Interviewer: The target is an eCIS core domain-containing protein from Bacteroidales: MKEEGGAAAYTRGEVVCLGEGLLKKVNTKRLAKLLAHELFHVMTRNNIDFRKSMYKIIGFSILDKEIKFSDDVTERFISNPDVNHYDSYAMLSVDGKQQPCTMVICSDRDYAGGSFFDYVHIGLVPLDDKFSPVMKDGKMLMYKLDDASDFYDKVGRNTGYVINPEECLADNFSIALCGDVKELPNPEIINEIVSTIRNFNVD

The starting minibinder is: MRFADPLFVPALRSAKEQYREYKRERGEEVDEEELERVFSDPVNKLIIAHAVMSGMDDPEEIAELVEELR

This is the structural model for those sequences.
Amino acid sequence: MKEEGGAAAYTRGEVVCLGEGLLKKVNTKRLAKLLAHELFHVMTRNNIDFRKSMYKIIGFSILDKEIKFSDDVTERFISNPDVNHYDSYAMLSVDGKQQPCTMVICSDRDYAGGSFFDYVHIGLVPLDDKFSPVMKDGKMLMYKLDDASDFYDKVGRNTGYVINPEECLADNFSIALCGDVKELPNPEIINEIVSTIRNFNVD
Amino acid sequence: MRFADPLFVPALRSAKEQYREYKRERGEEVDEEELERVFSDPVNKLIIAHAVMSGMDDPEEIAELVEELR
């Protein structure tokens, strides 16, 4: 019987039950963390209640619908149809007020070399009361992460991979399964992930 | 699928470029065959791309990672 994902060996849900055991069996710590990271994406893709419970940990809510952007805006988005959903938001302090914002990643050019972070731009897009992008003078508003004074209060600083809530949570999940939790900036996020997993699996 | 992530290719290209730049600045030759072997390995791709997308942007750190994966 073949197991998908290779080192994940426990694709039938046993990885959660054997997280510490998996770490002891794998010779390469980097590989184990990356496989745990990918397992998180598999779990959120296949269980909406799990996804909602995890996103809540870092202050994100999931909508019942995809957020709709105009075609001219979406041409600049960097998206992967297998991973990227535009259906989540967090309440963030932007422009002097708490407002729902969704995260996008975009570029104004094709990648032509140079620093990855000169190519990729992370945007915070405020949403109106219908959860549509706020427009001003015919243009979609978009803020930088640093424009939200409470962004890192919500997502923490355990990882620099904060391009969207899914990736941030996947890294924190990998730390919970495979990482050294001592001296983390936000051990409370790890504790909440572990607690949520244990409560989720009791049923 | 992680391999189909549109950030994956730019992250890997950026890392390879920074590795070559690091070696060139030190007056060292790049073994291009070995570099391509490192970057062709699916496990290495995941490790390198994730490091870059997580904020690794220092050529020396990237070079150390690439050498670890040889």

Where do they meet?

Designer: The binder's first and third helices cover target Tyr111, Phe116 and Tyr161, with further contacts near target Ile78 and Arg30. All structures and outcomes here are computed, and none has been tested experimentally.

Interviewer: Each mutation is in the binder, judged against the current lead. Does isoleucine in place of Asp57 increase binding, decrease it or leave it unchanged?

Designer: About unchanged, by prediction. Isoleucine still rests against target Phe117 but gives up the hydrogen bond to Ser115, which suggests that bond is dispensable. The starting design stays.

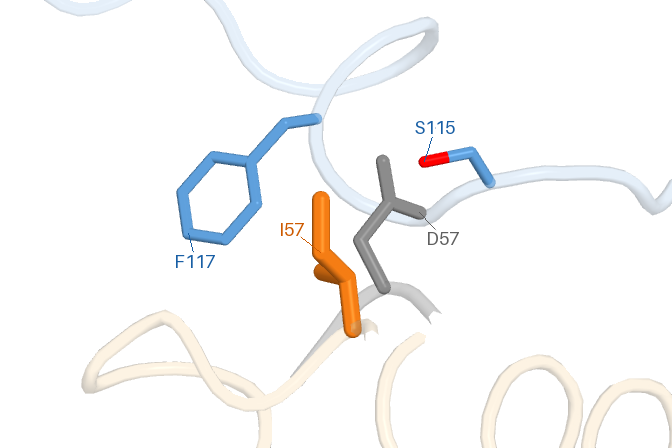
Isoleucine in place of Asp57 near target Ser115 and Phe117, with the old side chain gray, the new orange and the target blue. In every panel, a dashed line is a polar contact in that particular model; a bond that most other predictions lack is treated as absent in the text.

Interviewer: Is arginine in place of Met1 worth it?

Designer: Probably not; binding is predicted to fall. Methionine only grazes target Asn80, which hardly explains why the mutant has no reliable placement. Met1 stays.

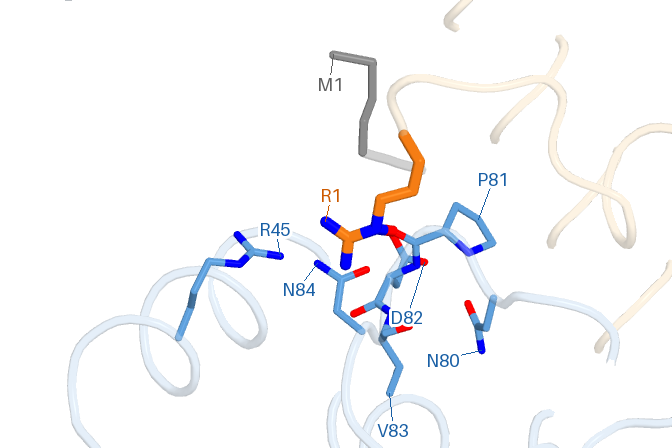
Arginine in place of Met1, near target Asn80, Pro81 and Asp82.

Interviewer: With leucine in place of Pro10, is binding kept, gained or lost?

Designer: A large gain is predicted, making this the current lead. Proline touches target Tyr111, Phe116 and Tyr119; leucine keeps the first two. The binder shifts, and its Ser14 and Glu17 trade hydrogen bonds for packing on target Tyr111. Leucine plausibly suits this aromatic patch and steadies the first helix.

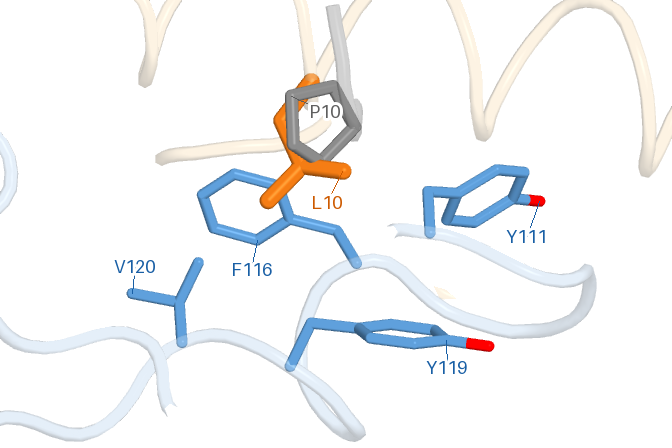
Leucine in place of Pro10, with target Tyr111, Phe116 and Tyr119.

Interviewer: Take tyrosine in place of Ala4, tyrosine in place of Glu17 and aspartate in place of Ile47. Does that at least match the current lead?

Designer: Yes, it is predicted to surpass it, and all three carry forward. Tyr17 moves that position's contact from target Tyr111 to Gly113 and Gly114, where absent side chains leave room for a ring. Asp47 turns packing against target Arg30 into a salt bridge. Position 4 has no steady contact either way. The credit can't be divided.

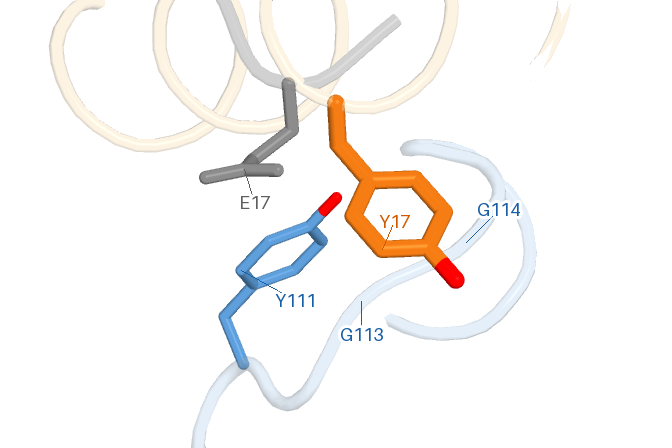
Tyrosine in place of Glu17, with target Tyr111, Gly113 and Gly114.

Interviewer: How would you classify tryptophan in place of Pro42 with phenylalanine in place of Asp57?

Designer: Predicted binding decreases sharply, so both are dropped. Pro42 has no steady contact, while Asp57 meets target Ser115 and Phe117. The mutant can't be placed confidently. Isoleucine was tolerated at 57 earlier, so losing aspartate seems an insufficient reason; either ring might be too bulky.

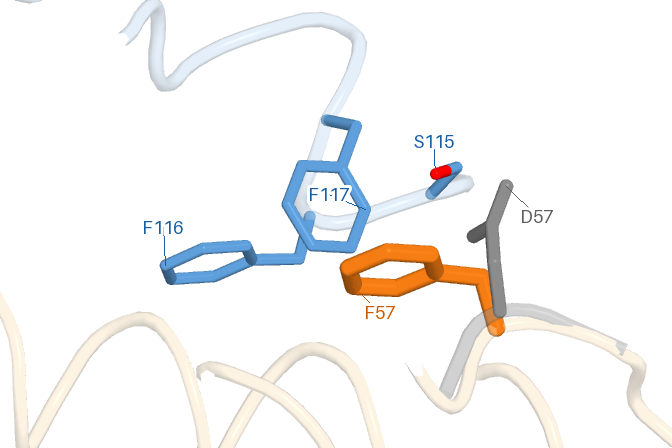
Phenylalanine in place of Asp57, overlaid on the earlier pose, near target Ser115 and Phe117.

Interviewer: Are histidine in place of Phe8, glutamine in place of Ala11 and threonine in place of Pro42 worthwhile?

Designer: No; predicted binding falls steeply, and the current lead stands. No dependable pose emerges. Phe8 only brushes target Tyr161, but Ala11 sits against target Phe116, where glutamine may not fit. Nothing isolates that mutation, though.

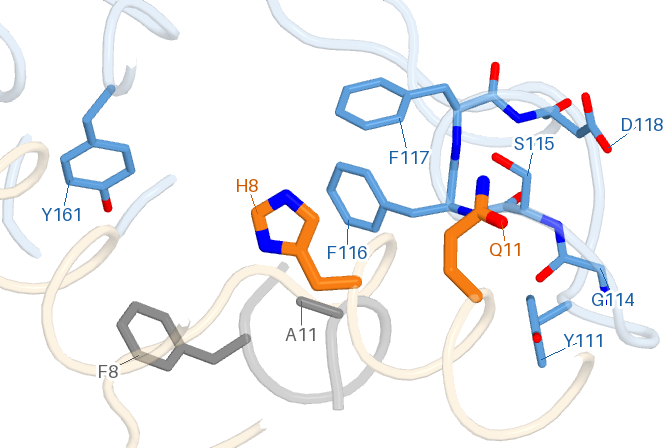
Glutamine in place of Ala11 and histidine in place of Phe8, overlaid on the earlier pose, near target Phe116 and Tyr161.

Interviewer: What is expected from phenylalanine in place of Ala11, glutamate in place of Asp47 and leucine in place of Gly55?

Designer: A heavy loss of predicted binding, with placement uncertain, so none is kept. Glutamate retains the charge facing target Arg30. Crowding seems likelier, at target Phe116 or in the binder's Gly55 loop, which skims target Phe117.

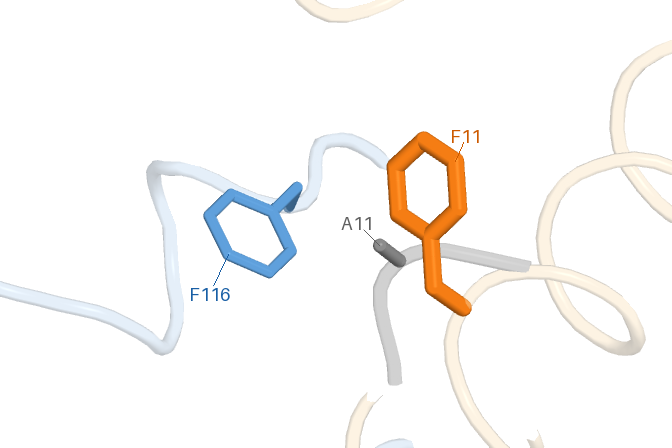
Phenylalanine in place of Ala11, overlaid on the earlier pose, beside target Phe116.

Interviewer: Do glutamate in place of Pro6, valine in place of Ser14 and valine in place of Asp41 clear the bar?

Designer: No, predicted binding falls short, and they are discarded. Position 6 still grazes target Ile78 and Ser79, and position 14 still meets Tyr111 and Phe116. But Val41 forfeits a salt bridge to target Lys25 and the binder shifts; either could contribute.

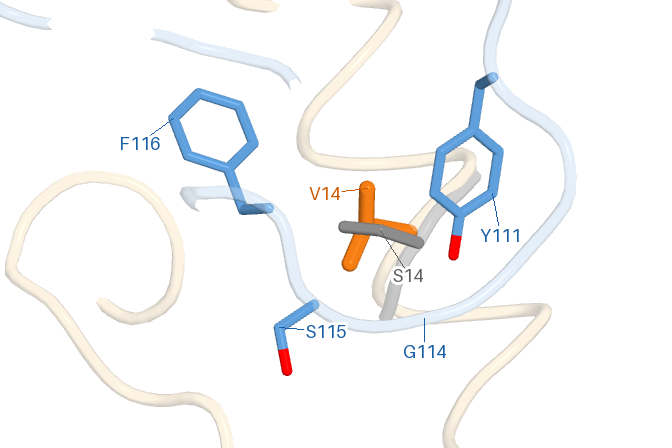
Valine in place of Ser14, with target Tyr111 and Phe116.

Interviewer: Classify serine in place of Phe8, phenylalanine in place of Tyr17 and leucine in place of Val43.

Designer: Essentially unchanged in predicted binding, so the current lead remains. Serine loses a faint contact with target Tyr161, and position 43 moves from target Leu22 to Val26 and Arg30. Phe17 covers the same target glycines, suggesting the hydroxyl matters little.

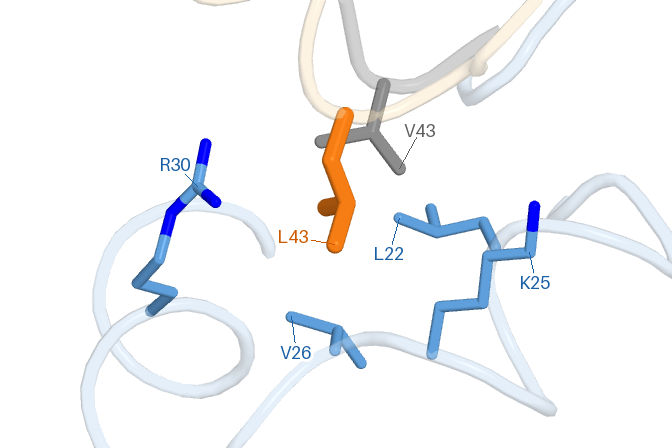
Leucine in place of Val43, with target Leu22, Val26 and Arg30.

Interviewer: Is it worth trying threonine in place of Asp5, lysine in place of Ala11 and serine in place of Gly55?

Designer: No; a steep drop is predicted, without a trustworthy pose, and the mutant is set aside. Asp5's contact with target Pro81 explains little. Every larger residue at 11 accompanies a collapse, suggesting tight space against target Phe116, though other mutations always come along.

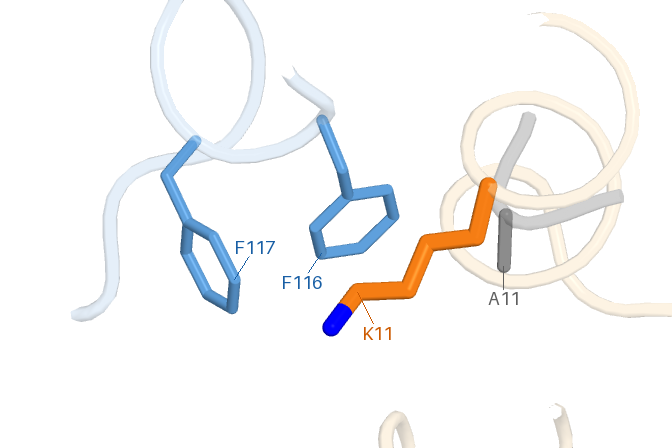
Lysine in place of Ala11, overlaid on the earlier pose, near target Phe116 and Phe117.

Interviewer: Would isoleucine in place of Met53 and tyrosine in place of Met56 keep, gain or lose binding?

Designer: A gain is predicted, and this becomes the current lead. Ile53 retains target Phe116 and Tyr161 and adds Ile163, so a branched side chain may fill that hydrophobic patch better. Tyr56 loses a light contact with target Phe117, whose backbone now hydrogen-bonds to binder Asp57. Neither mutation is tested alone.

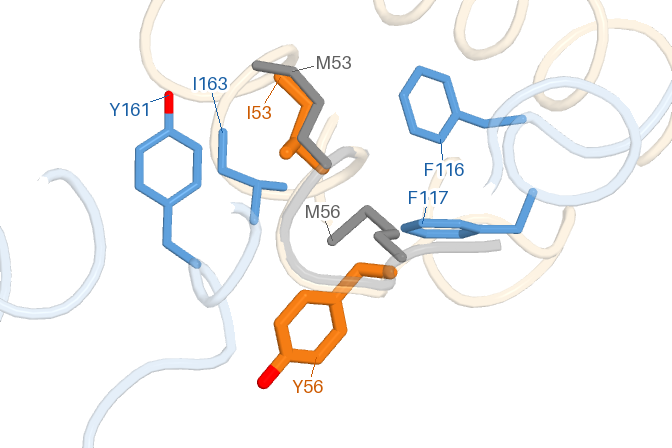
Isoleucine in place of Met53 and tyrosine in place of Met56, with target Phe116, Phe117, Tyr161 and Ile163.

Interviewer: Do lysine in place of Phe3, glutamate in place of Asp5 and serine in place of Glu64 measure up?

Designer: Yes, they exceed the current lead in predicted binding and carry forward. Position 3 leaves target Gly6, Ala7 and Ala8 for Glu75, forming a salt bridge and a backbone hydrogen bond. The binder shifts, bringing its Arg2 to target Thr74 and Phe77, and its Tyr4 to target Arg76. Position 5 leaves target Pro81 and just brushes Ile78; 64 has no steady contact. The newly anchored tail may explain the gain.

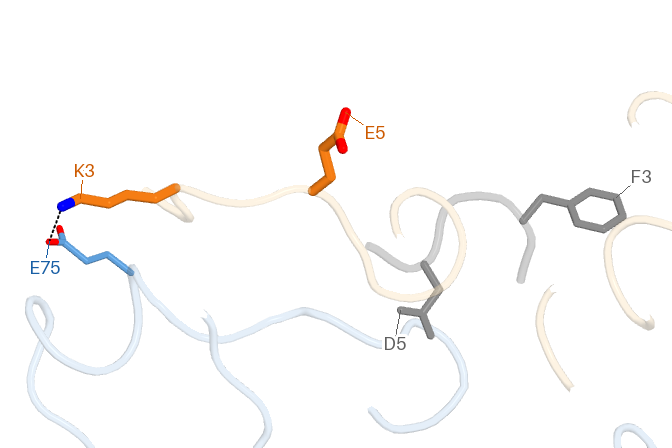
Lysine in place of Phe3 and glutamate in place of Asp5, with target Glu75 and the old binder overlaid on the new pose.

Interviewer: Which way does leucine in place of Val52 move binding?

Designer: Down, by prediction, so valine stays. Both touch target Phe116, but binder His50 loses its hydrogen bond to target Asp171, and binder Gln18 its bond to target Ser115. Despite new bonds from binder Ser14, the longer side chain seems to unsettle the fit.

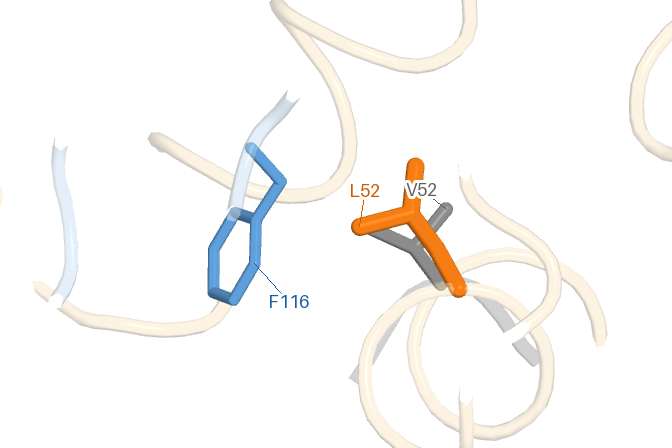
Leucine in place of Val52, beside target Phe116.

Interviewer: Do threonine in place of Lys3, alanine in place of Pro6 and valine in place of Leu46 pay off?

Designer: No; predicted binding drops greatly, and they are left behind. Thr3 abandons target Glu75 for Ser79 and Asn80, while binder Arg2 and Tyr4 lose contacts. Positions 6 and 46 have only marginal contacts, so the dislodged tail is the likelier cause.

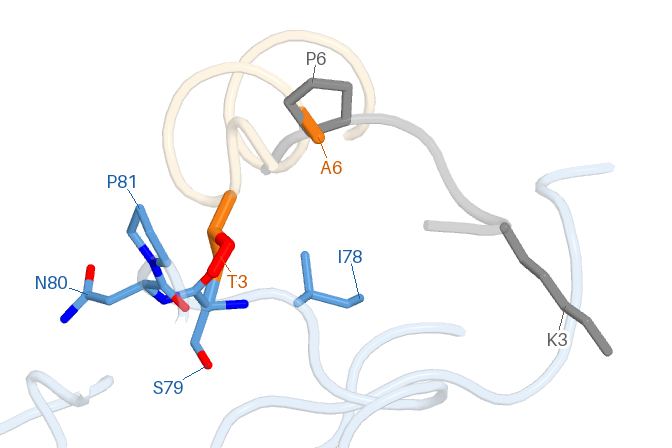
Threonine in place of Lys3 and alanine in place of Pro6, near target Ser79 and Asn80, with the old binder overlaid on the new pose.

Interviewer: What happens with glutamate in place of Tyr4, arginine in place of Leu7 and alanine in place of Asp47?

Designer: A large loss of binding is expected. Glu4 gives up tyrosine's contacts with target Arg76, Ile78 and Ser107 through Asp110. Arg7 gains a salt bridge to target Glu167 but leaves Ile78, and Ala47 loses the bridge to target Arg30. Any of these could contribute, and none is kept.

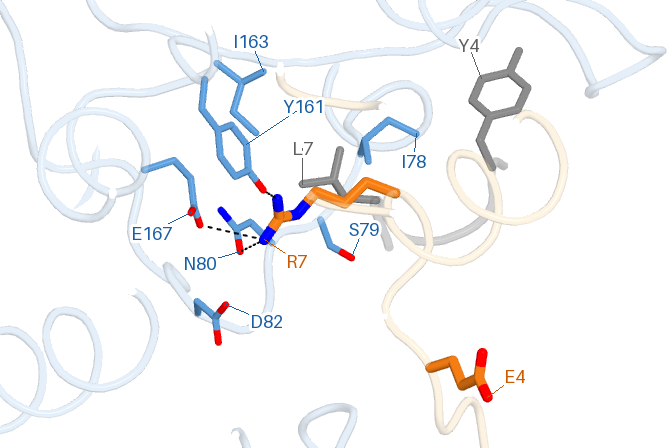
Arginine in place of Leu7 and glutamate in place of Tyr4, with target Ile78, Ile163 and Glu167.

Interviewer: Which design is best overall?

Designer: The mutant that introduces Lys3, Glu5 and Ser64, predicted to bind far better than the start: MRKYEPLFVLALRSAKYQYREYKRERGEEVDEEELERVFSDPVNKLDIAHAVISGYDDPEEIASLVEELR

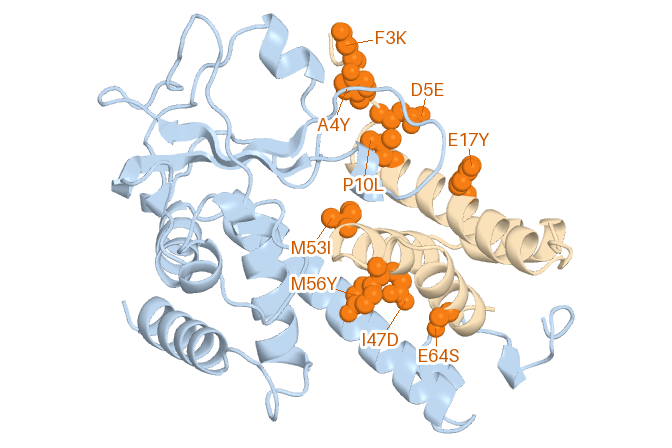
The final complex, with target pale blue, binder pale orange and side chains that differ from the start as orange spheres.

Interviewer: So what does this target want?

Designer: The predictions favor a hydrophobic core around target Phe116: binder Leu10, the clearest single gain, with Ile53, Val52 and a small Ala11. Binder Leu7 covers target Ile78, and an aromatic ring at 17 covers the target's glycines. Around that core, they favor Lys3 against target Glu75, Tyr4 along target Ser107 through Asp110, Asp47 against target Arg30, and His50 bonded to target Asp171. They disfavor leucine at 52 and, less certainly, larger residues at 11, replacing Gly55, or disturbing the tail's contacts.